Side-chain replacements in a minibinder for ribosomal protein bS16

The target is bacterial small ribosomal subunit protein bS16.

Target sequence: MTVAIRLTRVGSHKKPVYRIVAASKEKAVQKKFIEILGVYNPCSSTNQFTINKDKFDKWISLGAKPSDTVMSLVKKQGK

Starting binder sequence: MSLREYMIKAHEYIADNFSDDEMDEYMKYLILAVMELKPGEPPSEEFKSYIERLIRKVEEKGSEEAKRLIEILRELLEFVRSQ

Folding the sequences together gives this model.
Amino acid sequence: MTVAIRLTRVGSHKKPVYRIVAASKEKAVQKKFIEILGVYNPCSSTNQFTINKDKFDKWISLGAKPSDTVMSLVKKQGK
Amino acid sequence: MSLREYMIKAHEYIADNFSDDEMDEYMKYLILAVMELKPGEPPSEEFKSYIERLIRKVEEKGSEEAKRLIEILRELLEFVRSQ
Repeated sequence: MTVAIRLTRVGSHKKPVYRIVAASKEKAVQKKFIEILGVYNPCSSTNQFTINKDKFDKWISLGAKPSDTVMSLVKKQGK
Repeated sequence: MSLREYMIKAHEYIADNFSDDEMDEYMKYLILAVMELKPGEPPSEEFKSYIERLIRKVEEKGSEEAKRLIEILRELLEFVRSQ
């Protein structure tokens, strides 16, 4: 079983909102996720991107594979 | 139309017209661009660079949806450059 860390779309077609999630590659067709790690809300005027560093690090230590996008965002935010 | 409105339009279009994998890939540059914006300041060269990189990435697809997104992004850049 492979766990990925990636963006997923949530919300209505009124305003897009995104979550950073840990999800199984095997269940990606079902769009099921294991855990929410963060939120990206482009419609917010402040704090548009947040990620729970402790949860992110936990999944990394368990062998999760973050997408190139998630890696870039964490690197830029985390210094 | 404001910069904020252009940015939201681009986010909406990507979410509505591309697969989840394409969305994840394209959102990289758009989010990095958003992170360069500072209240009360004009968009930086880094902001414009991220939008230009996104355009180049989307051009690789060549679909009608990609062409439409590129139009949105170019209008965005035109707006920024006219400020």

All structures and binding outcomes here are computed predictions, and none comes from an experiment.

1. Q: What does glutamine in place of the binder's Met35 do? A: The mutant ranks worse than the starting design, which remains the running best. Met35, in the second helix, rests against target Lys76, and so does glutamine. The contacts leave the drop unexplained, though a polar amide may suit the lysine's hydrocarbon stem less well than methionine does.

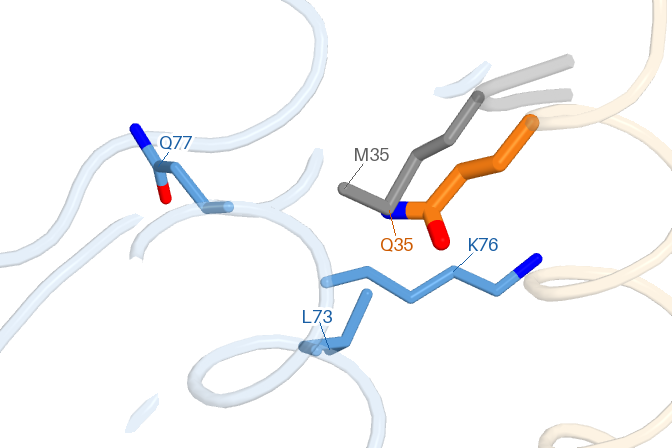
Glutamine (orange) in place of binder Met35 (gray), with target Leu73, Lys76 and Gln77 in blue. Dashes in these pictures mark polar contacts in a single prediction; the description keeps to bonds found in a majority of the models.

2. Q: How does the binder fare with glutamate in place of Asp20? A: It ranks about level with the running best, and the replacement is not kept. Asp20, in the second helix, has a backbone hydrogen bond with target Arg6. The longer glutamate forms a salt bridge with that arginine and a hydrogen bond to target Thr8, without any evident benefit.

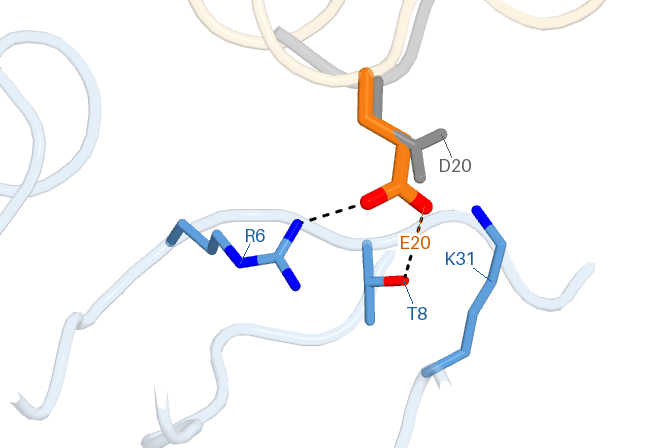
Glutamate in place of binder Asp20, with target Arg6, Thr8 and Lys31.

3. Q: What about serine in place of Asp24 and glutamine in place of Glu36, both in the binder's second helix? A: Predicted affinity is far lower than for the running best. Asp24 hydrogen-bonds to the target's Ser67, Thr69 and Leu7 backbone, while Glu36 pairs with target Lys76. The mutant cannot be placed reliably on the target. Serine may be too short for that network, and glutamine lacks the charge for a salt bridge, but their effects cannot be separated.

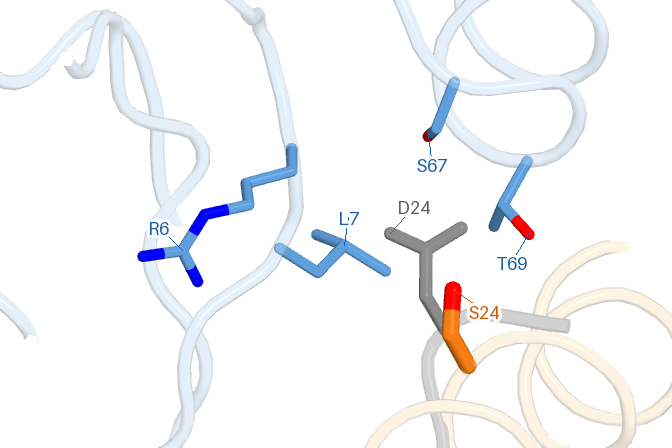
Serine in place of binder Asp24, with target Arg6, Leu7, Ser67 and Thr69.

4. Q: What happens with methionine in place of the binder's His11 and threonine in place of its Asp21? A: This mutant ranks far worse than the running best. His11, in the first helix, hydrogen-bonds with target Tyr18 and Tyr40 and lies against Tyr40 and Pro42. Asp21 forms a salt bridge with target Arg6. The mutant's binding mode is uncertain, and losing either the ring or the charge could contribute.

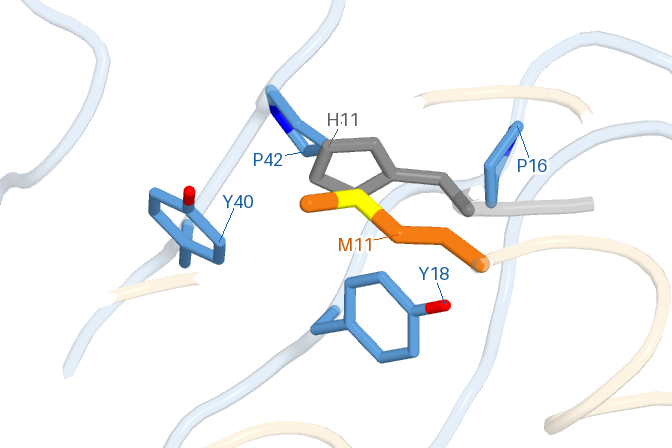
Methionine in place of binder His11, with target Pro16, Tyr18, Tyr40 and Pro42.

5. Q: Suppose the binder has tryptophan in place of Asp21 and glutamine in place of Lys28? A: It underperforms the running best in silico. These second-helix residues originally form salt bridges with target Arg6 and Asp68, respectively, and Lys28 also leans on target Thr69 and Ser72. Removing the charges may explain the decline, although there is no dependable model of the new contacts.

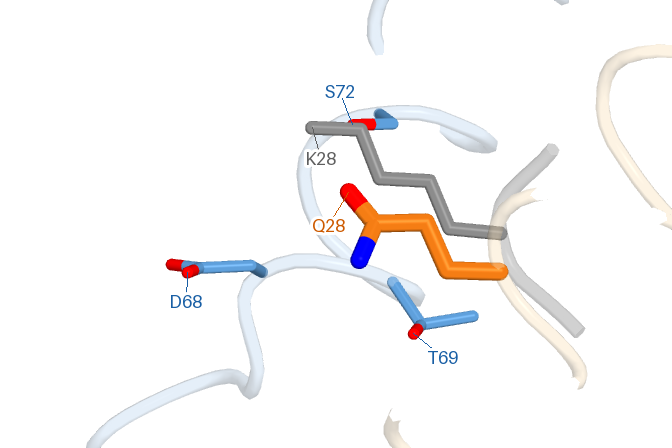
Glutamine in place of binder Lys28, with target Asp68, Thr69 and Ser72.

6. Q: What follows from glutamine in place of Glu12 and arginine in place of Glu36 in the binder? A: Predicted affinity is lower, so the starting design is still the running best. Glu12 touches target Pro16, and Glu36 pairs with target Lys76. Arginine would turn that attraction into repulsion, a plausible cost, but the mutant's placement is unclear and neither replacement is tested alone.

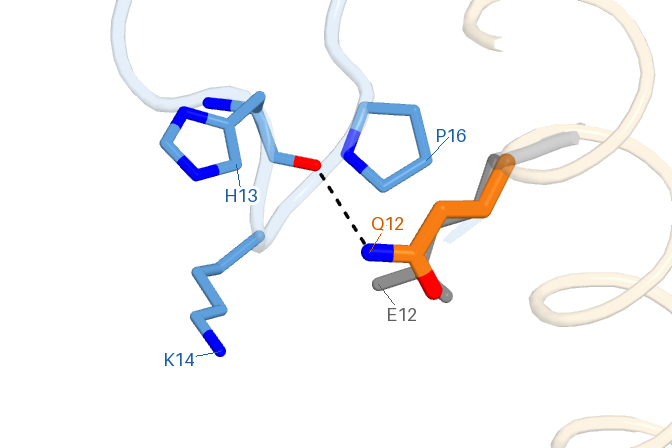
Glutamine in place of binder Glu12, with target His13, Lys14 and Pro16.

7. Q: What does aspartate in place of the binder's Glu12 do? A: The mutant ranks better and becomes the running best. Where glutamate rests on target Pro16, aspartate forms a salt bridge with target Arg9, lies against His13 and hydrogen-bonds to the Lys14 backbone. The shorter acid appears to hold its charge where this basic patch can use it. Along the same helix, binder Asp16 gives up its own bridge to Arg9, while binder Ile8 and His11 gain packing against the target.

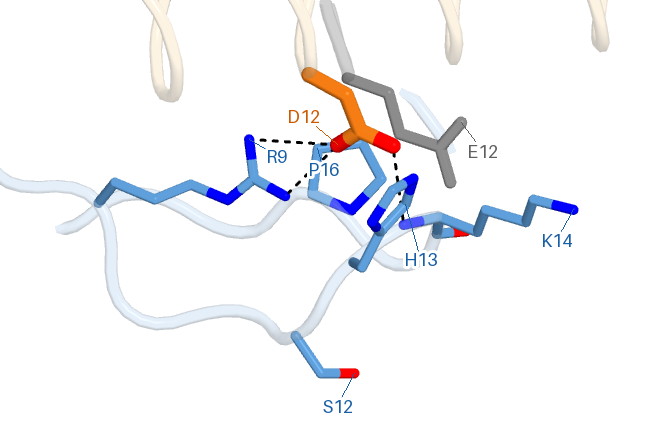
Aspartate in place of binder Glu12, with target Arg9, Ser12, His13, Lys14 and Pro16.

8. Q: How does the binder fare with tyrosine in place of His11 and phenylalanine in place of Ile31? A: Predicted affinity is far higher, and both replacements join Asp12 in the running best. Tyr11 keeps a backbone hydrogen bond with target Arg9 and packing against Pro16 and Pro42, but loses histidine's contacts with target Tyr18 and Tyr40. Phe31, in the second helix, still touches target Tyr40 and Leu73 and now reaches Ser72 and Lys76. Elsewhere, binder Asp20 gains a salt bridge to target Arg6, and binder Lys28 loses its bridge to target Asp68. The larger aromatic side chains may cover the surface more fully, though this mutant cannot apportion the credit.

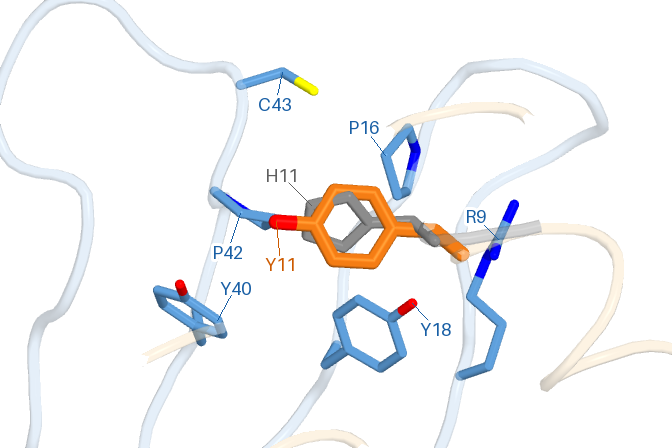
Tyrosine in place of binder His11, with target Arg9, Pro16, Tyr18, Tyr40, Pro42 and Cys43.

9. Q: What about serine in place of Ile8, in the binder's first helix? A: It ranks far worse than the running best. Ile8 nestles against the target's loop residues Lys14, Pro16 and Cys43. Small, polar serine probably cannot supply that nonpolar packing, and no trustworthy arrangement of the complex emerges.

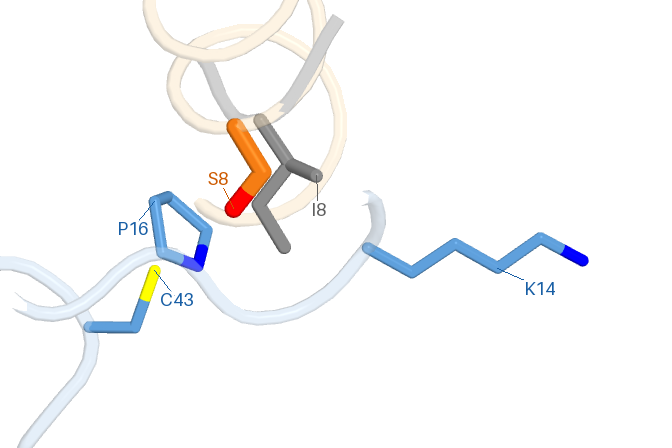
Serine in place of binder Ile8, with target Lys14, Pro16 and Cys43.

10. Q: What happens with alanine in place of Asp21 and glutamine in place of Met27, in the binder's second helix? A: In silico, the mutant underperforms the running best by a wide margin. Asp21 now only grazes target Arg6, whereas Met27 lies against target Leu7, Tyr18 and Tyr40. An amide on that hydrophobic patch seems the likelier cost, but the replacements come together and the new contacts are uncertain.

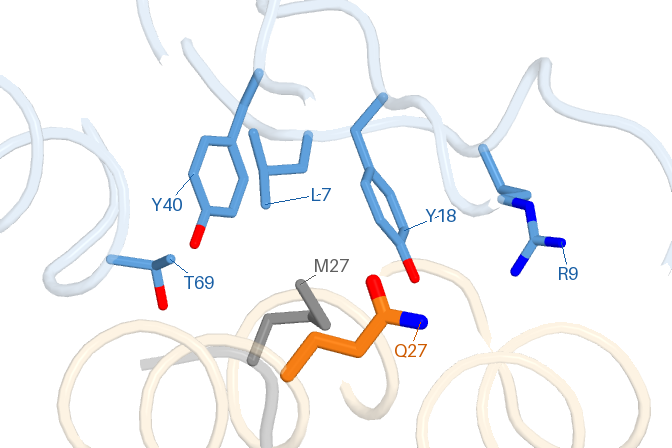
Glutamine in place of binder Met27, overlaid on the earlier design's pose, with target Leu7, Arg9, Tyr18, Tyr40 and Thr69.

11. Q: Suppose the binder has glutamate in place of Lys28? A: Its predicted affinity is far lower than that of the running best. Even without its salt bridge, Lys28 lies against target Asp68 and Thr69 and has a backbone hydrogen bond with the latter. Glutamate would bring a negative charge beside Asp68, so repulsion is a reasonable inference, though the mutant's position is unresolved.

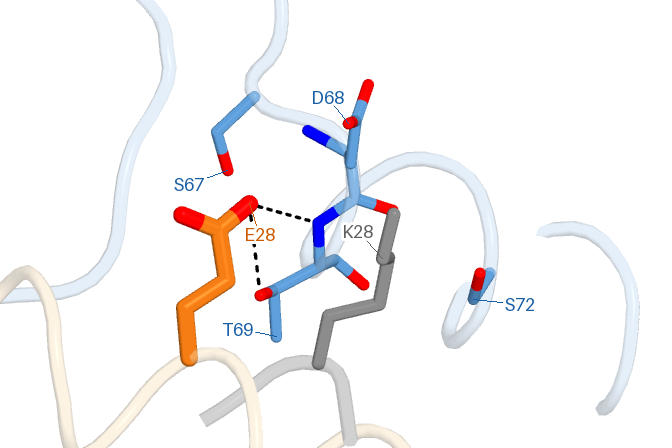
Glutamate in place of binder Lys28, with target Ser67, Asp68, Thr69 and Ser72.

12. Q: What does serine in place of the binder's Tyr11 do? A: Against the running best it ranks far worse. Tyr11 sits against target Pro16 and Pro42, and aromatic rings often stack well on proline. Serine could in principle keep the backbone hydrogen bond with target Arg9, so the missing ring is the likely cause, but the modelled complex is too uncertain to confirm this.

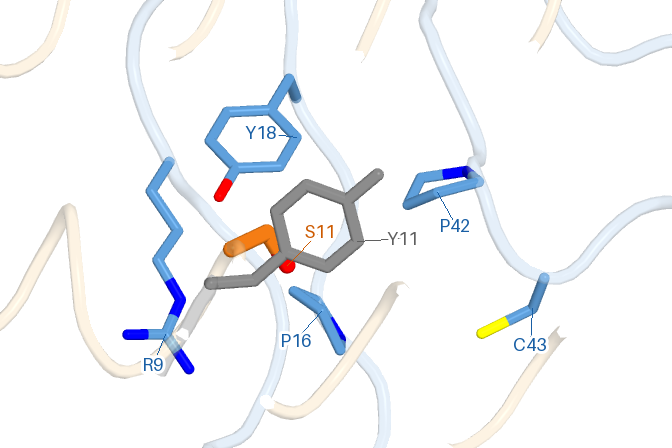
Serine in place of binder Tyr11, with target Arg9, Pro16, Tyr18, Pro42 and Cys43.

13. Q: How does the binder fare with arginine in place of Met7 alongside serine in place of Tyr11? A: It heavily underperforms the running best in silico and cannot be placed with confidence. Met7, in the first helix, has no consistent target contact, while Tyr11 covers target Pro16 and Pro42. Ser11 alone already brings a large drop, so little can be learned about the arginine.

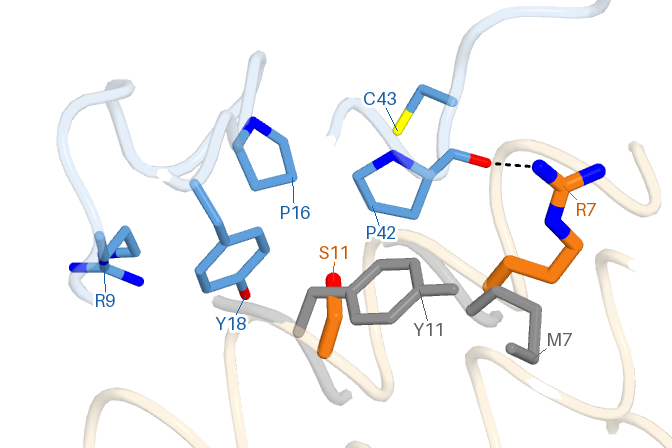
Serine in place of binder Tyr11 and arginine in place of Met7, with target Arg9, Pro16, Tyr18, Pro42 and Cys43.

14. Q: What about lysine in place of the binder's Ile8? A: Predicted affinity is far lower than for the running best, with no reliable binding mode. Lysine trades the branched hydrocarbon that meets target Lys14, Pro16 and Cys43 for a flexible, charged chain. Since serine also fares badly here, lost hydrophobic packing is a simpler explanation than charge repulsion alone.

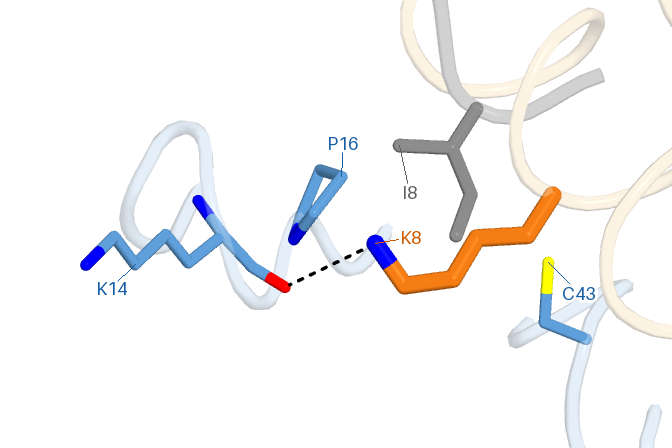
Lysine in place of binder Ile8, with target Lys14, Pro16 and Cys43.

15. Q: What follows from valine in place of Ile8 and serine in place of Tyr11 in the binder? A: The pair ranks far worse than the running best. Both replacements shrink side chains that meet the target loops around Pro16, and the resulting contacts are uncertain. Ser11 is enough to account for the drop, leaving open whether valine would be tolerated.

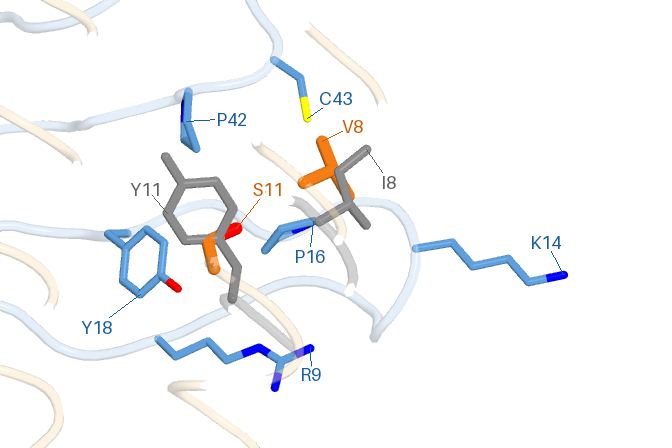
Valine in place of binder Ile8 and serine in place of Tyr11, with target Arg9, Lys14, Pro16, Tyr18, Pro42 and Cys43.

16. Q: Suppose the binder has arginine in place of Met7 and isoleucine in place of Phe31? A: The mutant greatly underperforms the running best in silico and yields no convincing complex. Phe31 spans target Tyr40, Ser72, Leu73 and Lys76, a wider area than isoleucine covers in earlier designs. Met7 lacks a lasting target contact, which points toward the lost ring, although a cost from arginine cannot be excluded.

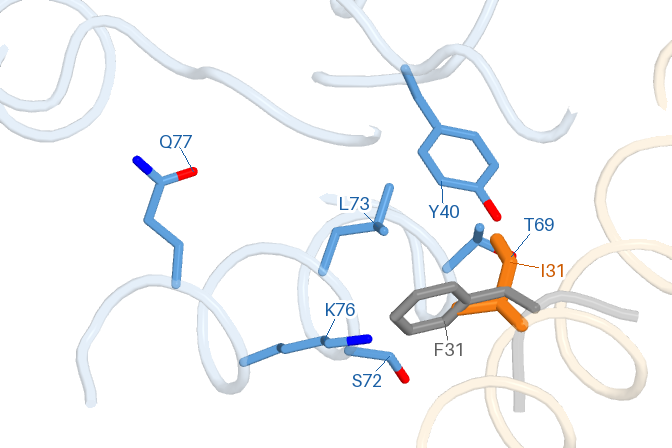
Isoleucine in place of binder Phe31, with target Tyr40, Thr69, Ser72, Leu73, Lys76 and Gln77.

17. Q: What does glutamate in place of Asp20 do now that the binder carries Asp12, Tyr11 and Phe31? A: Predicted affinity is essentially unchanged, and the running best keeps aspartate. Either acid forms a salt bridge with target Arg6. Glutamate adds a hydrogen bond to target Thr8, while binder Met23 loses contact with target Leu7. Once again, the acid's length seems to matter little here.

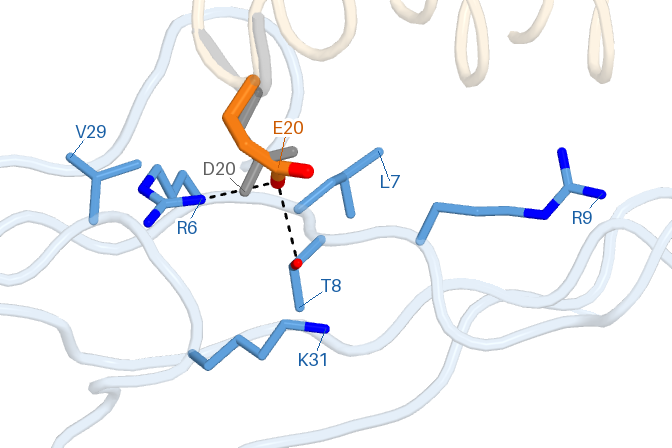
Glutamate in place of binder Asp20, with target Arg6, Leu7, Thr8, Arg9, Val29 and Lys31.

18. Q: What happens with serine in place of Glu25, in the binder's second helix? A: This mutant ranks far worse than the running best. Both residues merely brush target Thr69, so the contacts do not explain the result. Serine's weaker tendency to form a helix may unsettle this part of the binder.

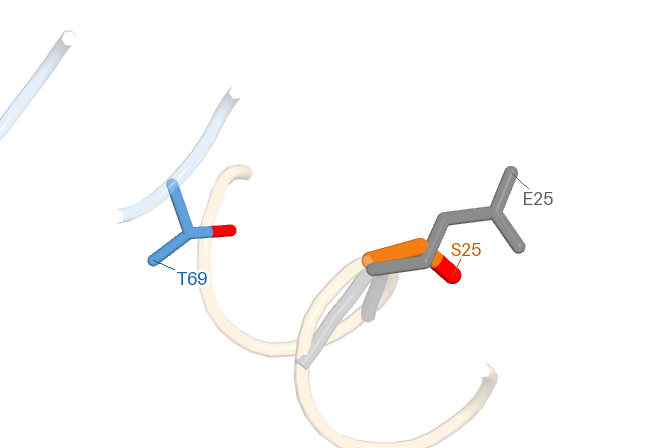
Serine in place of binder Glu25, with target Thr69.

The overall best is mutant 8, which ranks far better than the start. It carries aspartate in place of Glu12, tyrosine in place of His11 and phenylalanine in place of Ile31.

Final binder sequence: MSLREYMIKAYDYIADNFSDDEMDEYMKYLFLAVMELKPGEPPSEEFKSYIERLIRKVEEKGSEEAKRLIEILRELLEFVRSQ

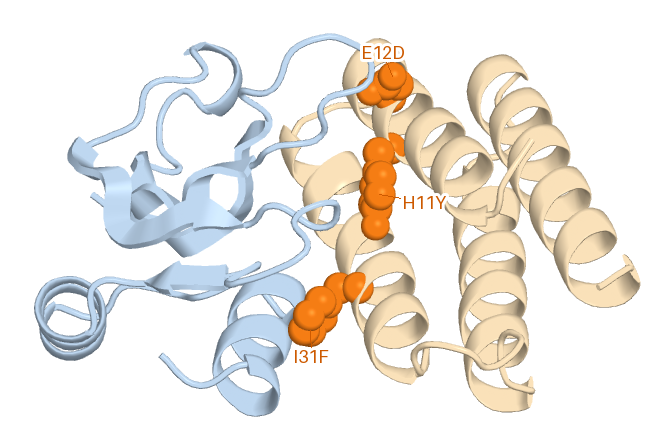
The whole final complex, with the target pale blue, the binder pale orange and side chains that differ from the start as orange spheres.

On the binder's first helix, the predictions favor hydrophobic Ile8 and aromatic Tyr11 against the target's proline-bearing loops, with a short acid at position 12 facing target Arg9. On the second helix they favor phenylalanine at position 31, in company with Tyr11, to cover target Tyr40 and Leu73. Either acid serves at binder position 20, opposite target Arg6. The modelled interface also rests on binder Met23 and Met27 against target Leu7 and Tyr18, and on binder Asp24 hydrogen-bonding to target Ser67 and Thr69, though none of these is replaced alone.

The predictions disfavor serine or lysine at binder position 8, serine at 11, and a negative charge at 28 beside target Asp68. They also favor keeping binder Met35 over glutamine and Glu25 over serine, even though neither replacement changes which target residue that position touches.